# A helical minibinder against an Oxalobacteraceae dehydrogenase

Target dehydrogenase, possibly a single domain of the enzyme: MNQAWLTLTSMDGRDIAAPTEAQLTAVLAELYAAPRKTRSKAEAKGNGAPAPAAEPASAALRFGYDDGLMYVIEVSRGGAIRFEEWSDRDCELALAPPRRMSADLTLAQQLWSLMARRQVSRIRELDWH

Starting minibinder, 63 residues: HLSRGERRRLRRMLAAMLEETARAFERVMDEYFRQGETNPRLARMLEMHDRMMAELKRMIRAV

Folding the sequences together gives this model.
Amino acid sequence: MNQAWLTLTSMDGRDIAAPTEAQLTAVLAELYAAPRKTRSKAEAKGNGAPAPAAEPASAALRFGYDDGLMYVIEVSRGGAIRFEEWSDRDCELALAPPRRMSADLTLAQQLWSLMARRQVSRIRELDWH
Amino acid sequence: HLSRGERRRLRRMLAAMLEETARAFERVMDEYFRQGETNPRLARMLEMHDRMMAELKRMIRAV
Repeated sequence: MNQAWLTLTSMDGRDIAAPTEAQLTAVLAELYAAPRKTRSKAEAKGNGAPAPAAEPASAALRFGYDDGLMYVIEVSRGGAIRFEEWSDRDCELALAPPRRMSADLTLAQQLWSLMARRQVSRIRELDWH
Repeated sequence: HLSRGERRRLRRMLAAMLEETARAFERVMDEYFRQGETNPRLARMLEMHDRMMAELKRMIRAV
């Protein structure tokens, strides 16, 4: 019997096993919120050197079975979404090229909800690039 | 005894078979989840597809 698992990696890199719908919604709301004080912290350092451009904050929802298949939907600040399909949790073989789309909060919520319900075929049917 | 071109074609064919088996697994998984993860026939189908995928992965590594 295969045992399914679902893991949310929040923007700070922490993993949340079996996240609730509320936890998924909260992380997405934070991702889509405008960053308010990131640049002013660089000014407050007093050195004058700007921080190097950082990758946008992102969070990822992963669904898999034991050591078998794994699916990933990563959502980045700014609305970029990446969908990956792997043969295993160690990402030894991609089952398809990564797929991308741009999404508002509502669509990102729908995508993570579909993955939490193990509806991977419905995710795949969306209009990916 | 296979040429480099024949090995690449075989590898692509096996990867396509793995993808198709994964899609079949997904359909059974979706139904198994909808039924509360208790249907033993669906559990056996998941196990069968998982074994097929494991064999395909081994074959791909050997090419």

The site combined the target's strand residues Y65, L69, Y71 and E85 with loop residues such as S87, E92, L95 and R118, and with R124 on a helix. The binder's first helix made most of the starting contacts, while its second helix met target L69, S87 and E92. All structures and outcomes described here came from computation, and no affinity was measured.

Each step made one substitution in the parent sequence, meaning the best design up to that point, and was compared with it. Substitutions always refer to the binder.

## The two helices and their connecting loop

Step 1 made L46Q in the second helix, where the leucine only grazed target N2. Predicted affinity fell, and the parent sequence was kept. The variant could not be placed on the target with confidence. So light a contact hardly explained the loss, although the leucine may have helped hold the binder's helices together in a way that polar glutamine could not.

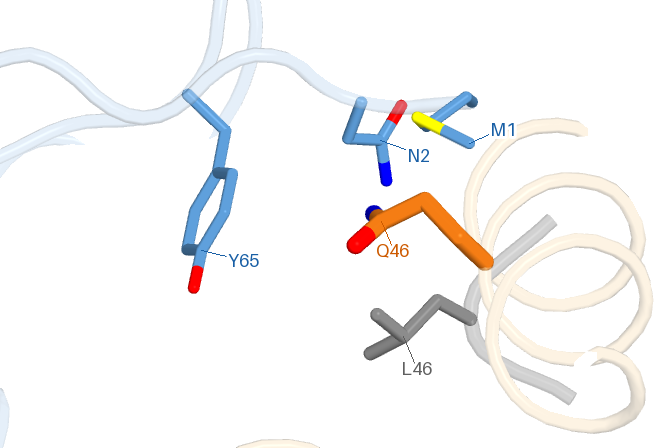
L46Q laid onto the parent's pose near target M1, N2 and Y65, with the old side chain in gray, the new one in orange and target residues in blue. The close-ups each come from a single predicted structure, whose polar contacts are dashed; a bond that most other predictions lack is treated as absent in the text.

Step 2, E19V, replaced a first-helix glutamate that made marginal contact with target L95. The variant scored above the parent sequence and took its place. The new valine packed against L95, suggesting that a compact nonpolar side chain suited this leucine better than a carboxylate, which is costly to withdraw from water.

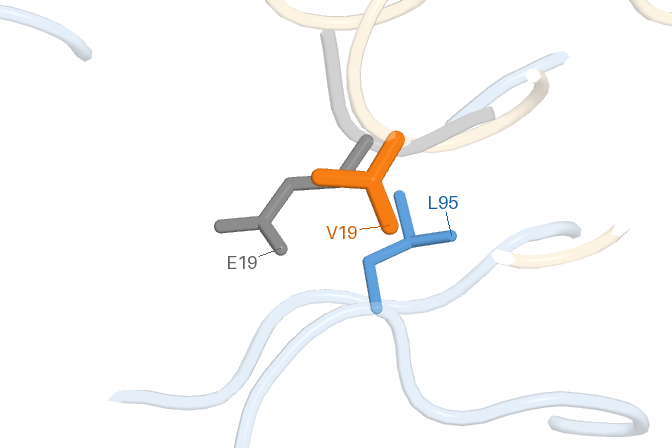
E19V beside target L95.

In step 3, R23W exchanged a first-helix arginine that formed a salt bridge with target E85, rested against target R124 and lay near the positive charges of both R124 and target R99. Predicted affinity decreased sharply, so the arginine stayed. No reliable binding pose emerged. Any relief from charge repulsion was probably outweighed by losing the salt bridge and having to fit a rigid, bulky ring.

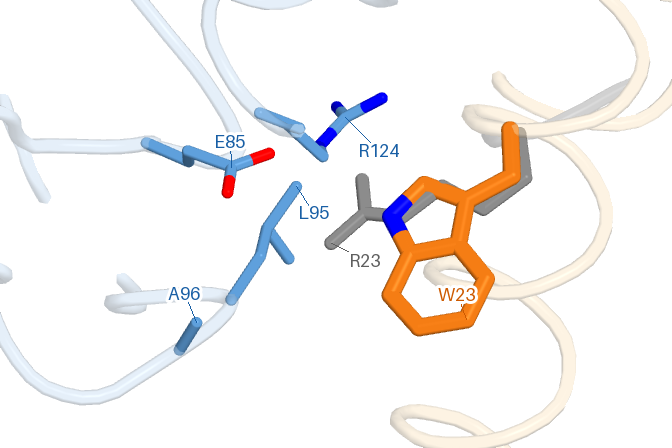
R23W with target E85, L95, A96 and R124.

Step 4 introduced E37G in the binder's loop, where the glutamate was paired with target R118 in a salt bridge. Predicted affinity was essentially unchanged, and the substitution was not carried forward. Glycine made no persistent contact with the target. The bridge seemed to add little in this background, as is common for ion pairs that compete with water.

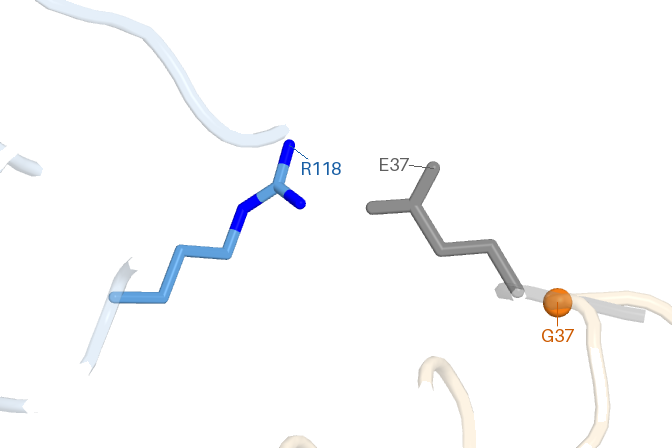
E37G next to target R118.

Step 5 tested K57Y in the second helix. The lysine lay against target S87 and hydrogen-bonded to its backbone. By the model, the variant was far less likely to bind, and it was dropped. Its position on the target was uncertain. A slender, flexible lysine can bring its amine to a backbone carbonyl, and the broad tyrosine ring probably could not reproduce that fit.

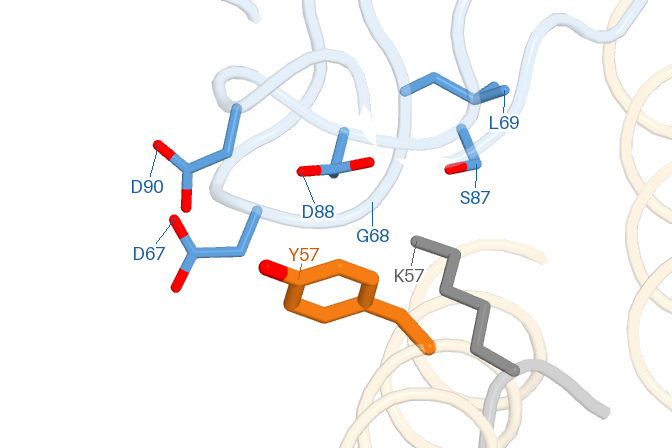
K57Y among target D67, G68, L69, S87, D88 and D90.

Step 6, A43S, altered a second-helix alanine that had no lasting contact with the target. It scored about level with the parent sequence, which was retained. Serine did not engage the target either, so adding a small hydroxyl at this position appeared to matter little.

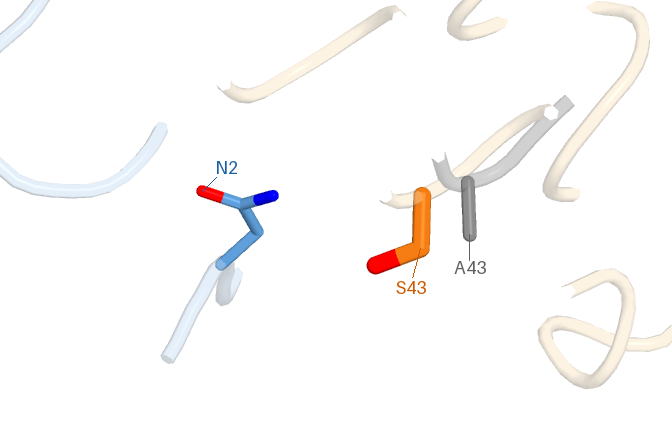
A43S shown with target N2.

## The surface around target R118 and Y65

Step 7 made D30M in the first helix, where the aspartate just brushed target R118 and S121. Predicted affinity rose, and D30M joined E19V in the parent sequence. Methionine packed against target R118 and Q119, plausibly because its long, flexible side chain could lie along their nonpolar stems.

Other contacts shifted too. Binder L18, A22 and F25 gained packing with target L93, L95 and G68, respectively. Binder A22 and M53 lost theirs with target L69, as did binder E26 with target Y71. Some of the benefit may therefore have come from a wider adjustment of the interface.

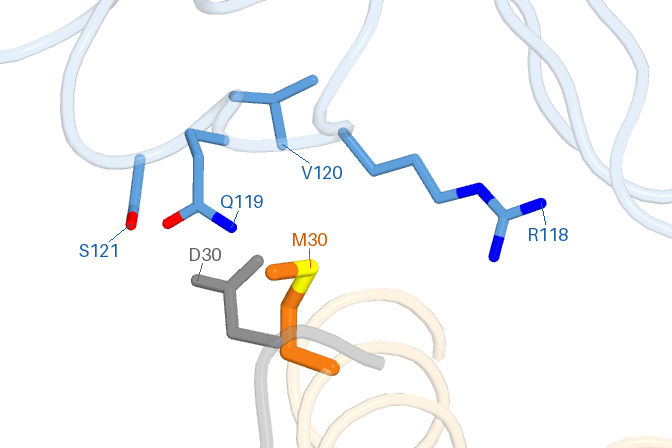
D30M with target R118, Q119, V120 and S121.

Step 8 applied E37G to this new parent sequence, in which the glutamate still formed its salt bridge with target R118. The substitution was expected to reduce affinity and was discarded. Glycine again had no stable target contact. The gains at binder L18, A22 and F25 from step 7 disappeared, binder A22 and M53 returned to target L69, and binder R23 came close to the like charge of target R99.

The parents in steps 4 and 8 differed only by D30M. One reading was that, with the aspartate gone, binder E37 mattered more as an acidic partner for target R118.

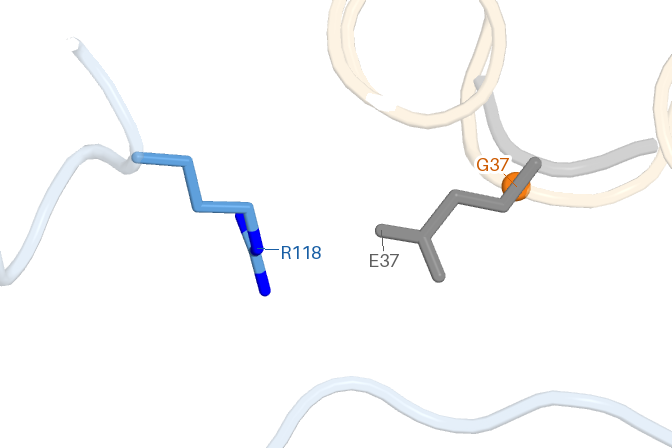
E37G and target R118.

In step 9, M29K replaced a first-helix methionine nestled against target F63 and Y65. Predicted affinity fell steeply, leaving the parent sequence in place. The variant had no dependable pose. Lysine resembles methionine in length, so the likely problem was its charge, which would be costly to bury against this aromatic patch.

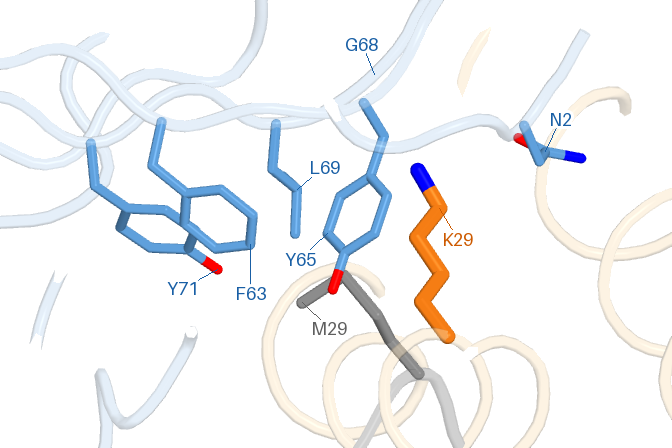
M29K amid target N2, F63, Y65, G68, L69 and Y71.

## The first helix, from target L95 to Y65

Step 10 made L18Y at a leucine that touched target L93 and L95. The variant scored below the parent sequence and was not kept. Tyrosine retained both contacts, added packing with target S87 and hydrogen-bonded to the backbones of target G68 and S87. Binder A15 also reached target L93.

However, binder F25 lost its packing with target G68, binder F33 left target F63, and binder D50 lost a hydrogen bond to the G68 backbone. Fitting the larger ring may have cost more elsewhere than its new bonds supplied.

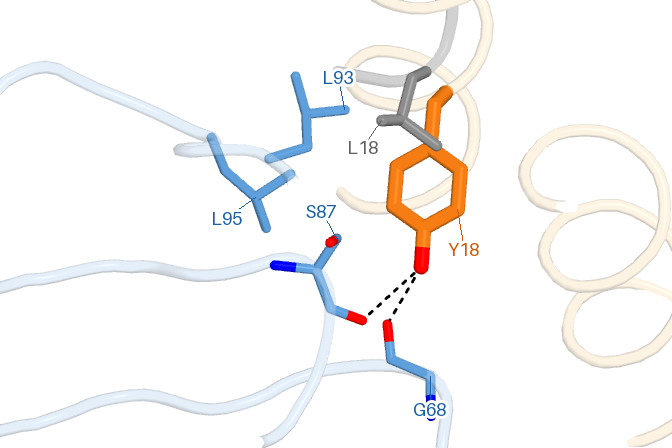
L18Y with target G68, S87, L93 and L95.

Step 11 tried L18I at the same leucine beside target L93 and L95. Predicted affinity held roughly steady, and leucine remained in the parent sequence. Isoleucine packed only against L93, which gained a contact with binder A15 and lost one with binder I60. These changes seemed to balance, consistent with a position that accepted aliphatic side chains of similar size.

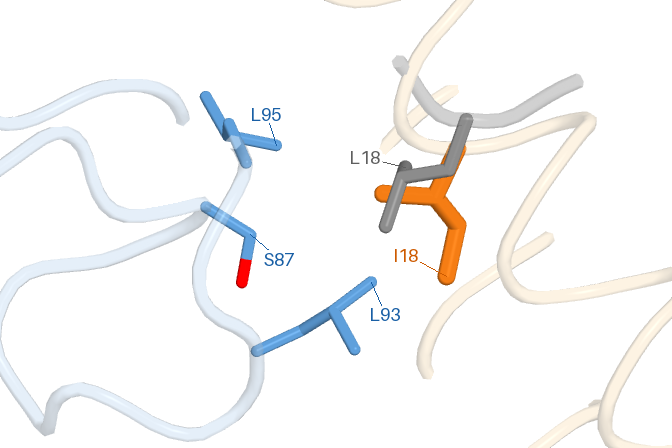
L18I near target S87, L93 and L95.

Step 12, A22D, changed an alanine that sat against target L95. A large decrease in predicted affinity followed, and the alanine was retained. No bound arrangement could be assigned with confidence. Aspartate presumably forced both extra volume and a negative charge into a close, nonpolar contact.

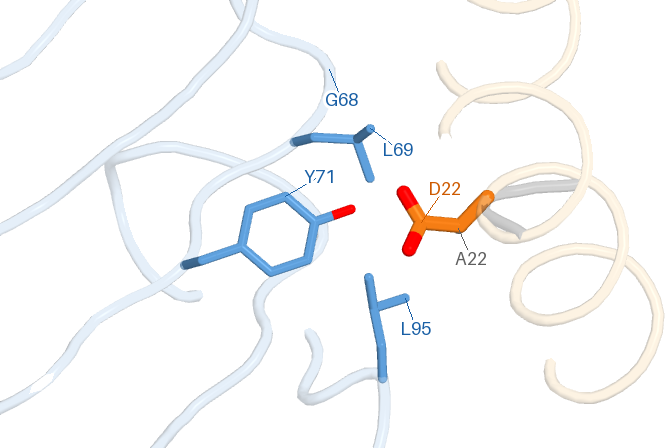
A22D laid onto the parent's pose, with target G68, L69, Y71 and L95.

In step 13, Y32F removed the hydroxyl from a tyrosine that lightly touched target Y65. This variant was less likely to bind, by the model, and was set aside. Phenylalanine touched Y65 just as lightly. Binder M53 moved from target S87 to L69, and binder K57 gained packing with S87, while binder L18 lost target L95 and binder D50 lost its hydrogen bond to target G68. The local contacts did not explain the result.

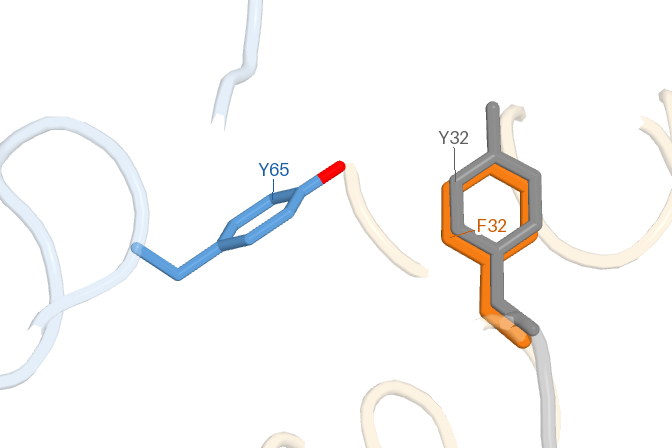
Y32F beside target Y65.

Step 14 returned to the alanine facing target L95, with A22W. It scored far below the parent sequence and was rejected. The prediction did not settle on a reliable pose. Since uncharged tryptophan failed as aspartate had, limited room was a plausible common cause: the helix probably ran too close to the target here to fit a larger side chain.

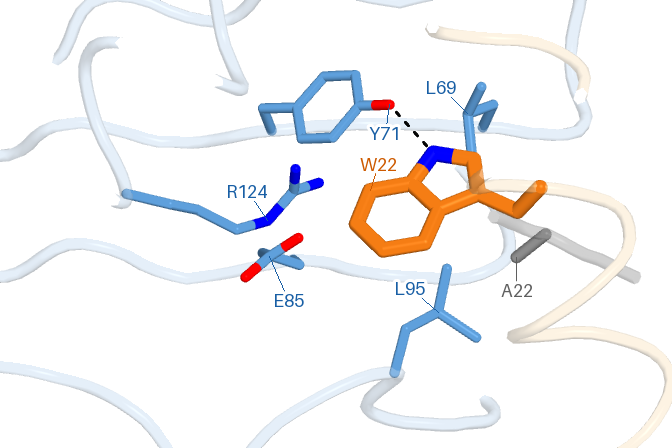
A22W among target L69, Y71, E85, L95 and R124.

Step 15 made R23Y, replacing the arginine that bridged to target E85 near the like charge of target R124. Predicted affinity decreased, so the parent sequence stood. Tyrosine hydrogen-bonded to the backbone of target L95. Binder A15 and K57 gained packing with target L93 and S87, respectively, while binder L18 lost target L95 and binder I60 lost target L93. Both aromatic replacements at position 23 gave up the salt bridge, suggesting that it was worth keeping despite the nearby positive charge.

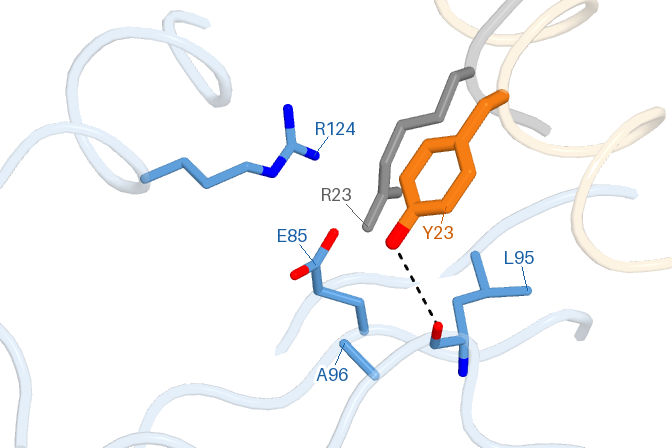
R23Y with target E85, L95, A96 and R124.

Step 16 made F33V at a phenylalanine that packed against target A4, F63, Y65 and R118. Predicted affinity increased, and the substitution entered the parent sequence. Valine itself only skimmed R118. Binder A22 shifted from target L95 to L69, binder F25 exchanged target G68 for N2, and binder E26 regained packing with target Y71, while binder L18 lost target L93. The smaller side chain may have let the helix settle more favorably, since its own contacts could not account for the gain.

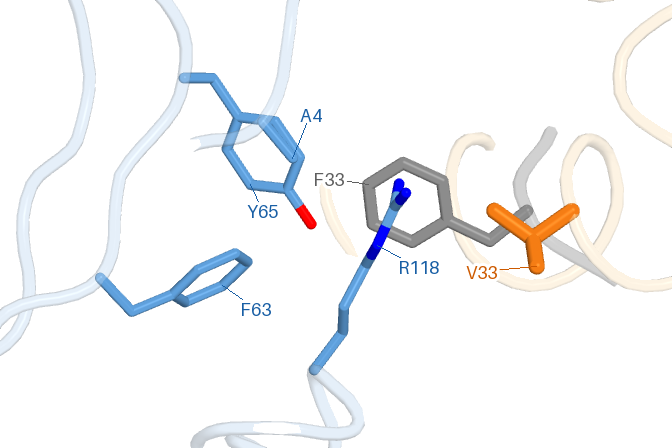
F33V with target A4, F63, Y65 and R118.

## The whole interface

The best design carried E19V+D30M+F33V. It scored far above the starting design, and its interface was predicted with confidence.

Final sequence: HLSRGERRRLRRMLAAMLVETARAFERVMMEYVRQGETNPRLARMLEMHDRMMAELKRMIRAV

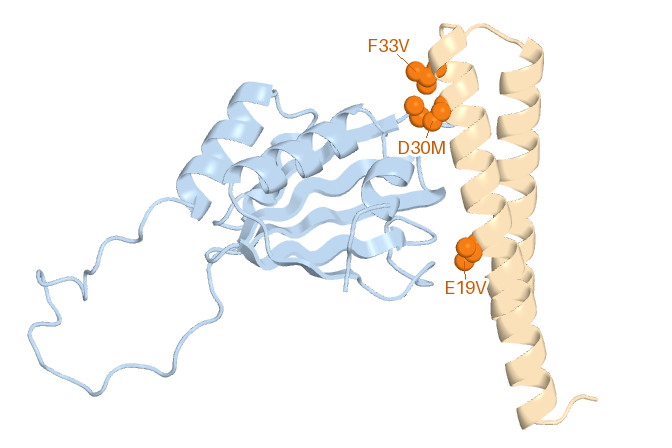
The final complex, with the target in pale blue, the binder in pale orange and the side chains of E19V+D30M+F33V as orange spheres.

The predictions favored a largely nonpolar face on the first helix. Binder L18 and V19 covered target L95, a small A22 fitted against target L69, and binder F25 and M29 met target Y65. Near target R118, a long nonpolar side chain was preferred to aspartate at binder position 30, and compact valine to phenylalanine at 33. On the second helix, binder M53 and I60 added packing with target L69 and L93, although neither was varied.

Around that face, the predictions favored keeping flexible charged residues with specific partners: binder R23 with target E85, binder K57 with the backbone of target S87 and, once M30 was present, binder E37 with target R118. Binder E26 bonded to target Y71 and R124, and binder R61 paired with target E92, but their contributions went untested.

The changes most strongly disfavored by the predictions were charge or bulk at binder position 22, lysine at 29, tryptophan at 23 and tyrosine at 57. Tyrosine at 18 or 23 also lowered predicted affinity despite forming new hydrogen bonds, and binder Y32 and L46 were better retained even though they scarcely met the target.